The target is a CheW domain protein from Natrialbaceae, with the sequence: MTSPVDRADPDPGPDAAADDGADAVDDDRLTVLTFSLASERYCVRTDAVASVLGLSETAPLEDADDPWNAGTVTVRGERVRVVDLPRVFAAERTRETAARIDDPMLLVIDETDETGAYYGWLVDGVDVTRTVRMADLESTRADTKHVDGRFVFEDGSAILLDETAIHG

The starting binder has the sequence: GRSLRELIRELIAAIREYNRTRDPAVLARVRRLAEELAARARYLPRRENLIGIDFAEDPDAYLNIFRDDEGDLAYNYKPARR

Predicted starting complex, target first:
Amino acid sequence: MTSPVDRADPDPGPDAAADDGADAVDDDRLTVLTFSLASERYCVRTDAVASVLGLSETAPLEDADDPWNAGTVTVRGERVRVVDLPRVFAAERTRETAARIDDPMLLVIDETDETGAYYGWLVDGVDVTRTVRMADLESTRADTKHVDGRFVFEDGSAILLDETAIHG
Amino acid sequence: GRSLRELIRELIAAIREYNRTRDPAVLARVRRLAEELAARARYLPRRENLIGIDFAEDPDAYLNIFRDDEGDLAYNYKPARR
């Protein structure tokens, strides 16, 4: 039993985060940001999200030929490569999603490509965060290579995306 | 004024106090500290339910403040280095 992980896990530090001290049984807790893609609810860990922006002009992005590279926008002086997630996921299923972006948002992900551009996800609405436990992650029938599973809440469920796997 | 690190520390402490007390005066202080930090970062258009702050001194650093499903404030904070 010698296998330290390949990556450093984040350490919340000594800031006396909410720790009940008796039994730290929830050391796999995670905060996720929930958002919509068409009619389905998704989430991503909030530590992956560098910025969240509302968009007012999305037609050029939605009309791009390649939803995996729908264009580049500038956010806070940084280049952002836009991924049109509704279309990417619709291509995996025979569904109509392009005309249903009612509250377009850009989720800028804390990951850059080789040119230094950040990835940004075009999504259909961003909602609240939730605290979840990775031990509660369930398998999902949606078998995409970019999905870690799903969480079930009292008001429905959200599919957890693997932000590093999406970008290849 | 105060250093960027001191402002961030005060803001995070105010967020935690608001979540504990739900005192509207503490929420007002959270907003003032976030605005002071935003004046030291670039202004970005926001949807009403989220506050994002990027720091002009380090484009890899950020602080985002969200509402959670119980009305608490959540945040993600990446410091200016690594």
């Amino acid at each position: 039993m010698t296998s330290p992980v390949d990556r450093a896990d984040p350490d919340p530090g000594p800031d006396a985060a909410a720790d009940d001290g008796a039994d730290a049984v929830d050391d796999d807790r995670l905060t996720v940001l929930t958002f919509s893609l068409a009619s389905e609810r998704y989430c991503v860990r909030t530590d992956a999200v560098a910025s969240v922006l509302g968009l007012s002009e999305t037609a050029p992005l939605e009309d791009a030929d390649d939803p995996w590279n729908a264009g580049t926008v500038t956010v806070r002086g940084e280049r952002v490569r836009v991924v049109d997630l509704p279309r990417v996921f619709a291509a995996e299923r025979t569904r109509e999603t392009a005309a249903r972006i009612d509250d377009p948002m850009l989720l800028v992900i804390d990951e850059t490509d080789e040119t230094g551009a950040y990835y940004g996800w075009l999504v259909d609405g961003v909602d609240v965060t939730r605290t979840v436990r990775m031990a509660d992650l369930e398998s999902t029938r949606a078998d995409t290579k970019h999905v870690d599973g799903r969480f079930v809440f009292e008001d429905g469920s959200a599919i957890l995306l693997d932000e590093t796997a999406i970008h290849g | 004024g105060r250093s960027l690190r001191e402002l961030i520390r005060e803001l995070i402490a105010a967020i935690r106090e608001y979540n504990r007390t739900r005192d509207p005066a503490v929420l007002a202080r959270v907003r003032r500290l976030a605005e002071e930090l935003a004046a030291r970062a670039r202004y970005l258009p926001r949807r009403e339910n989220l506050i994002g702050i990027d720091f002009a001194e380090d484009p890899d650093a950020y602080l985002n403040i969200f509402r959670d499903d119980e009305g608490d404030l959540a945040y993600n904070y990446k410091p200016a280095r690594r």

All structures, and all judgments of whether a change helps, harms or preserves binding, are computed rather than measured.

The starting binder is the initial baseline. The first variant changes N to Q at position 19, in its first helix, and L to R at position 44, in its first strand. Neither original residue touches the target steadily. The predicted verdict is a loss. No reliable complex emerges, and the contacts do not explain why.

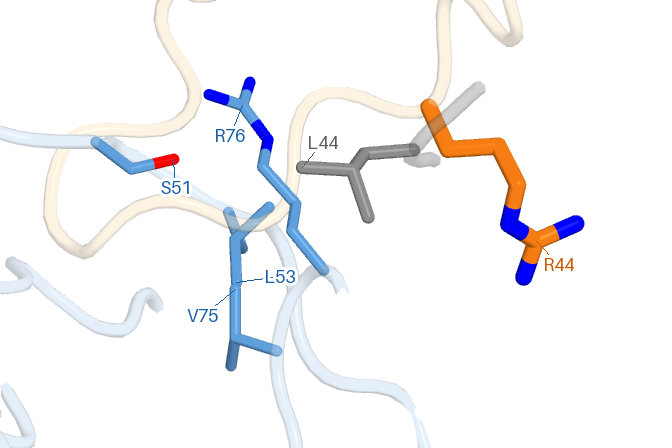
L to R at position 44, overlaid on the baseline pose near target L53 and R76, with the old side chain gray, the new one orange and target residues blue. These views use one predicted model apiece and draw its polar contacts as dashes; only those that persist from model to model count as bonds in the text.

The next variant combines R to A at position 46, in the first strand, with Y to K at position 62, in the third. Binder R46 hydrogen-bonds to the backbone of target V52, while Y62 rests against target V49, A50 and D110 and hydrogen-bonds to D110. Against the baseline, the computed outcome is negative for binding. The binder cannot be placed with confidence, and either replacement could contribute.

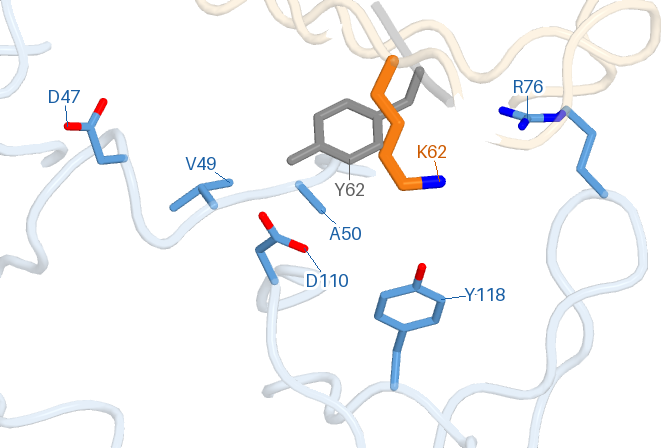
Y to K at position 62, with target V49, A50 and D110.

Y to K at position 62 is then made alone. Under this replacement, the interface is expected to weaken. Again there is no dependable pose. A flexible lysine probably cannot reproduce the ring's packing, although its charge complements target D110.

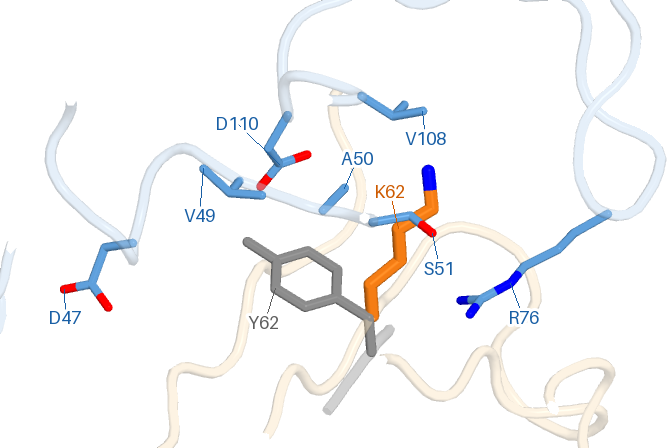
Y to K at position 62, overlaid on the baseline pose near target A50, R76 and D110.

Another variant changes D to Y at position 68, in the third strand, and N to M at position 76, in the fourth. Binder D68 lies against target T129, and binder N76 hydrogen-bonds to the backbone of target T46 and V49. In the model, it seems to bind less strongly than the baseline. Its placement is uncertain. Methionine's lack of an amide for those bonds may matter, as may tyrosine's bulk.

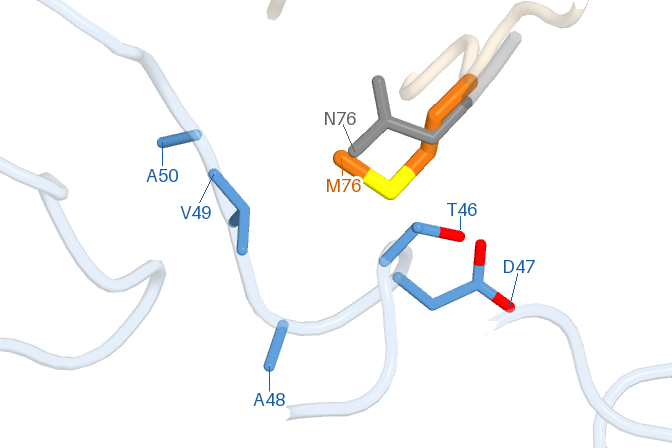
N to M at position 76, overlaid on the baseline pose near target T46 and V49.

In the second strand, G to D at position 52 accompanies D to S at position 54. Binder G52 has no stable contact, whereas D54 forms a salt bridge with target R76. The pair is predicted to bring a loss. No trustworthy pose results, so the relocated acid may be a poor substitute for the original, or may itself fit badly.

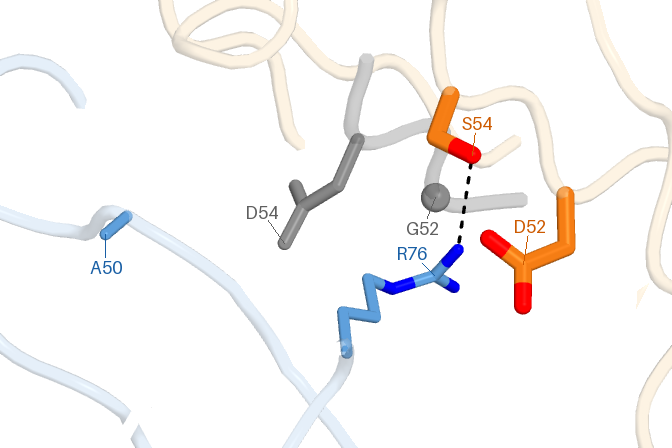
G to D at position 52 and D to S at position 54, with target A50 and R76.

D to S at position 69 alters a loop residue that shares a backbone hydrogen bond with target T129 and a salt bridge with target R130. The computed effect on binding is negative relative to the baseline. Serine lacks the charge but could keep the backbone bond, and without a reliable pose the cause remains open.

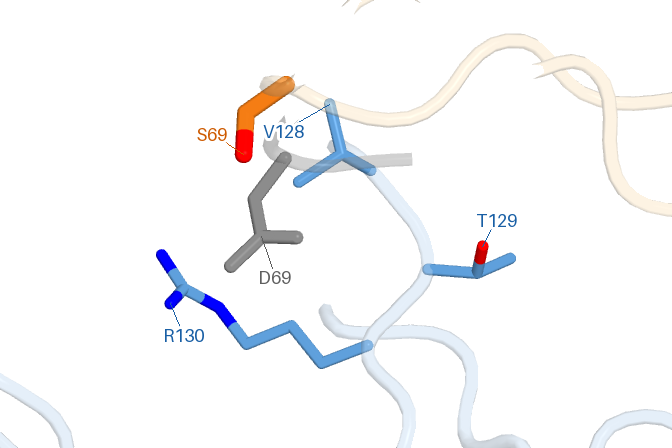
D to S at position 69, overlaid on the baseline pose near target V128, T129 and R130.

In the fourth strand, A to S at position 74 is paired with N to F at position 76. Binder A74 sits against target T129, and N76 bonds to the target backbone at T46 and V49. The interface is predicted to become weaker. The complex is poorly defined. Phenylalanine, like methionine, cannot make the amide's hydrogen bonds, though the serine may also contribute.

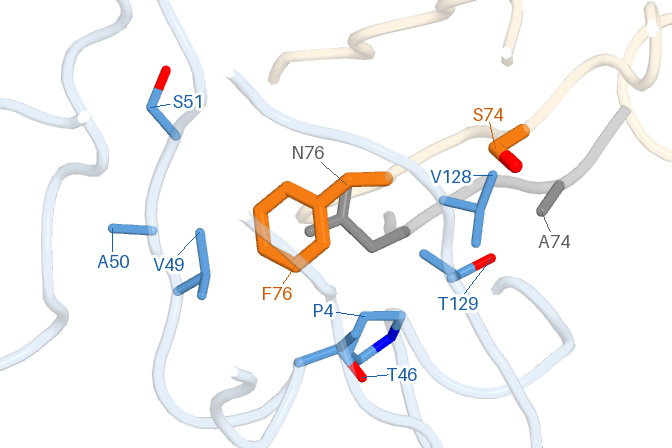
A to S at position 74 and N to F at position 76, with target T46, V49 and T129.

The following variant changes P to E at position 45, in the first strand, and D to G at position 68. Binder P45 only grazes target L53 and G54, while D68 contacts target T129. As modelled, it appears to bind far more strongly than the baseline, and both replacements are carried forward. In a shifted pose, binder E45 lies against target L53 and hydrogen-bonds to the backbone of G54. Binder G68 just brushes target V128 and T129, and binder N49 gains a hydrogen bond to target D127. Removing proline may free the strand to approach, and glycine may ease crowding, but their contributions cannot be separated.

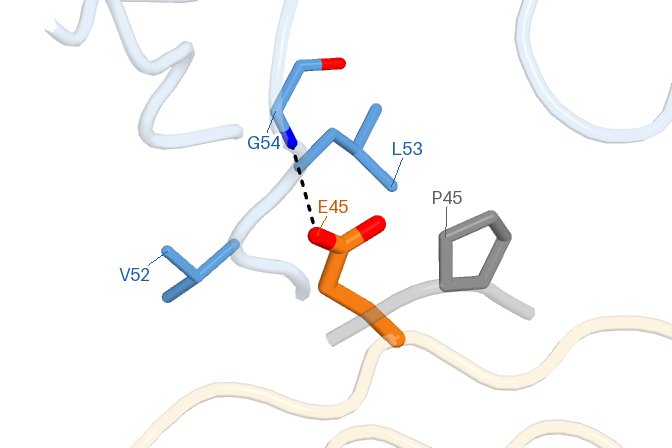
P to E at position 45, with the old binder overlaid on the new pose near target V52, L53 and G54.

Y to R at position 62 comes with R to Y at position 67, both in the third strand. Binder Y62 touches target A50 and hydrogen-bonds to D110, while binder R67 pairs backbone to backbone with target T129. The computed verdict is a loss. The pose shifts and Y67 keeps the backbone bond, but R62 gives up the tyrosine's contacts and sits near target R76. Lost packing and repulsion between positive charges are plausible causes.

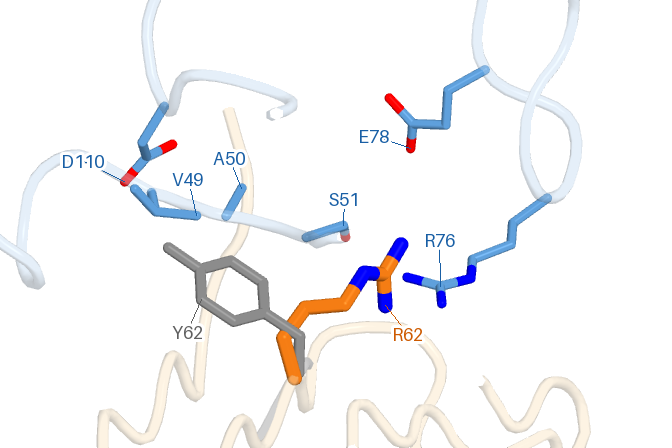
Y to R at position 62, with target A50, R76 and D110.

L to F at position 50 enlarges a second-strand residue that rests on target V52. Compared with the baseline, the computed outcome is strongly positive for binding, and this variant becomes the baseline. F50 covers both target S51 and V52. The pose shifts, bringing the binder's second helix against target V5 and A8. The broader ring probably fills this patch better and may help seat the helix.

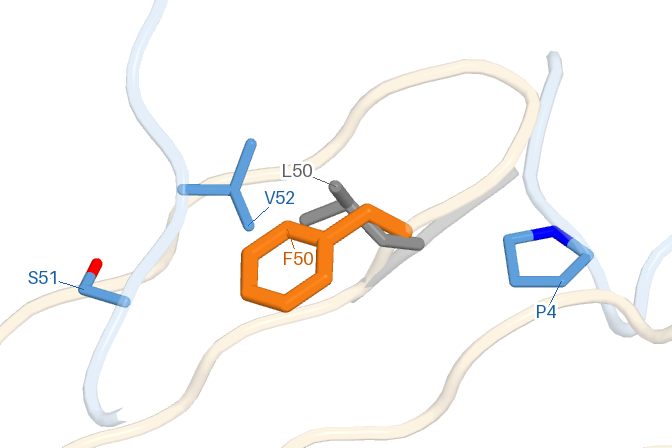
L to F at position 50, with the old binder overlaid on the new pose near target P4, S51 and V52.

E to G at position 48 removes a loop side chain that touches target T2 and forms a salt bridge with target R7. With this replacement, the interface is expected to become weaker. G48 makes no lasting contact, the pose moves, and the second helix loses its contacts with target V5 and A8. The glutamate likely helps hold the target's N-terminal segment against the binder.

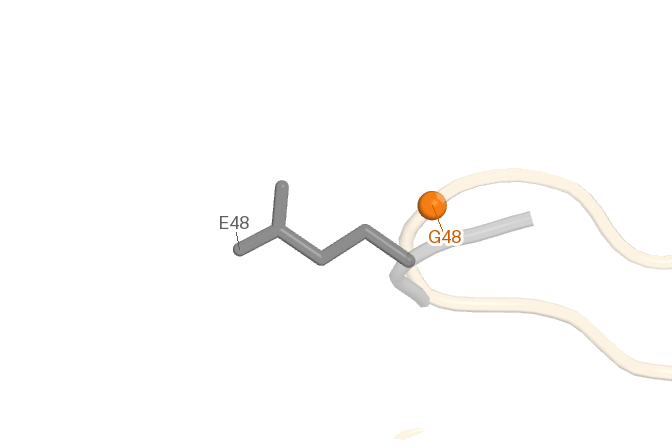
E to G at position 48, with the old binder overlaid on the new pose and no target residue near enough to draw.

Y to F at position 43, in the first strand, is combined with E to R at position 70, in a loop. Binder Y43 contacts target R76, and binder E70 contacts target P14. The variant seems, by prediction, to bind about as strongly as the baseline and is not kept. F43 preserves the contact, suggesting that the hydroxyl is dispensable, while R70 only skims target D15 and A16.

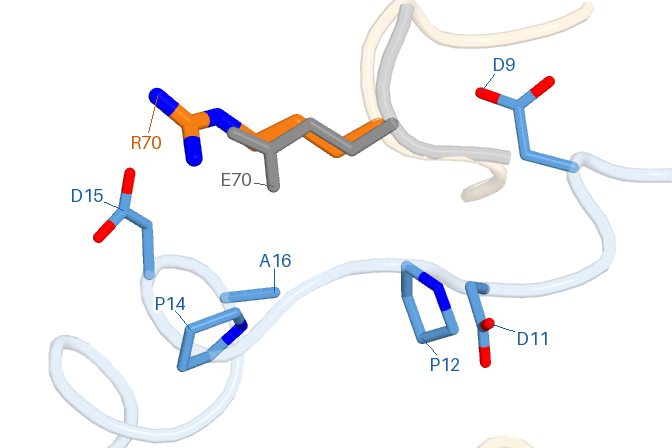
E to R at position 70, with target P14, D15 and A16.

F to I at position 66 replaces a third-strand ring lying against target L33, V49 and T129. The predicted verdict is a large loss. I66 still reaches L33 and T129 but not V49, and in the shifted pose the second helix loses its contacts with target V5 and A8. The smaller, branched side chain apparently cannot span this largely nonpolar patch.

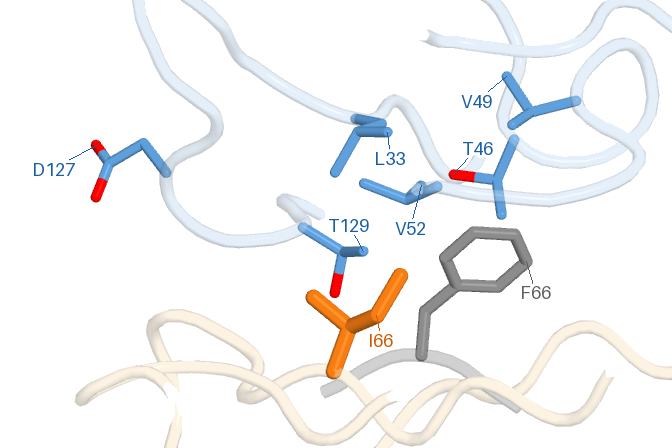
F to I at position 66, with target L33, V49 and T129.

R to S at position 47, in the first strand, accompanies G to Y at position 52. Binder R47 forms a salt bridge with target D103 and touches M105, while binder G52 scarcely reaches target R76. The computed outcome is flat for binding, so the baseline stays. S47 makes only glancing contact with the target's N-terminus, but Y52 settles against target S51 and R76, and binder Y18 gains contacts with target A8 and D9. These additions may offset the lost salt bridge.

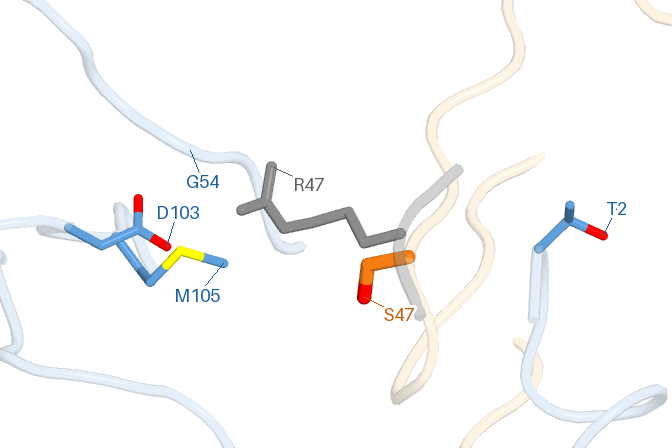
R to S at position 47, with target T2, D103 and M105.

In the third strand, I to L at position 65 is paired with G to I at position 68. Binder I65 lightly touches target P4 and V5, as binder G68 does target V128 and T129. The interface is predicted to become much weaker. No reliable pose is obtained. Bulk at position 68 may disturb the neighbouring backbone pairing with target T129, although the leucine cannot be excluded as a cause.

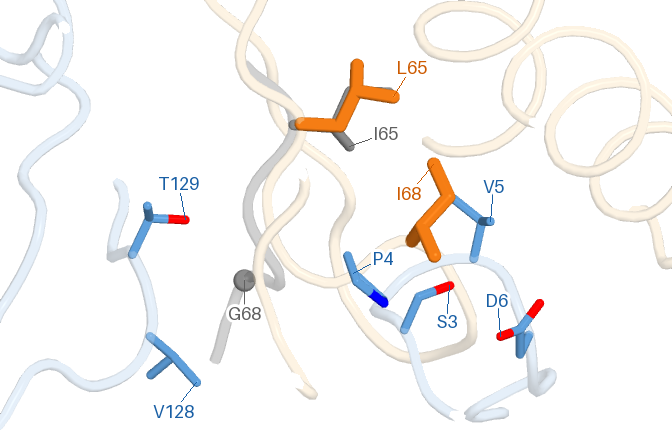
I to L at position 65 and G to I at position 68, overlaid on the baseline pose near target P4, V5, V128 and T129.

G to S at position 52 is combined with D to A at position 69. Binder G52 grazes target R76. Binder D69 lies against target V128 and R130, with a salt bridge to R130 and a backbone bond to T129. In the model, this variant seems to bind more strongly than the baseline, and both replacements are kept. S52 touches target V52 and hydrogen-bonds to its backbone, while binder F50 trades target S51 for M105 and V126. A69 retains the packing and backbone bond without the salt bridge. The new contacts may outweigh that loss, but neither replacement is tested alone.

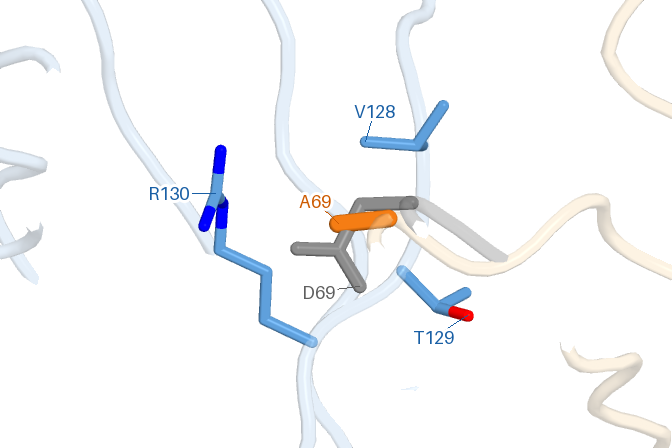
D to A at position 69, with target V128, T129 and R130.

This variant is the best overall and is predicted to bind far better than the starting binder. It carries P to E at position 45, L to F at position 50, G to S at position 52, D to G at position 68 and D to A at position 69.

Its sequence is: GRSLRELIRELIAAIREYNRTRDPAVLARVRRLAEELAARARYLERRENFISIDFAEDPDAYLNIFRGAEGDLAYNYKPARR

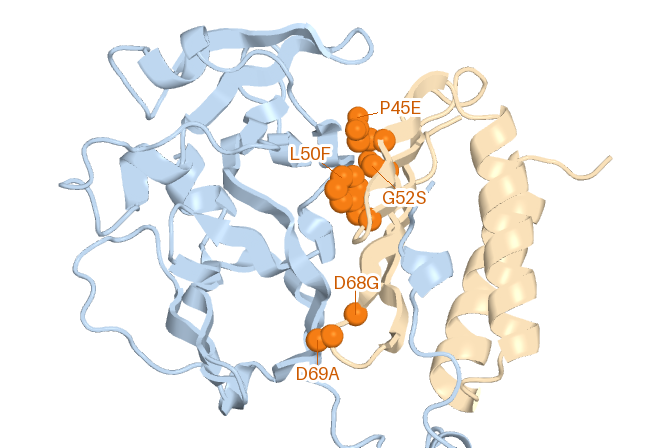
The whole final complex, with the target pale blue, the binder pale orange and the side chains that differ from the start as orange spheres.

The predictions favor a binder whose strands present aromatic rings to the target: F50 against target V52, M105 and V126, Y62 against target A50 and D110, and F66 against target L33 and T129. Single replacements support all three, as well as an acidic residue at binder position 48, where it can pair with target R7.

They also favor hydrogen bonds to the target's backbone. Binder positions 67 and 69 pair with target T129, binder N64 and N76 engage target T46, V49 and A50 between them, and binder S52 reaches target V52. Support for asparagine at position 76, serine at 52, glutamate at 45, glycine at 68 and alanine at 69 comes from paired replacements and is less certain. Binder R47, D54 and K78 add salt bridges to target D103, R76 and D110, respectively, though none is shown to be essential. The predictions argue against a positive charge at binder position 62, a smaller aliphatic residue at 50 or 66, glycine at 48 and serine at 69, and more tentatively against bulk at 68 or a nonpolar side chain at 76.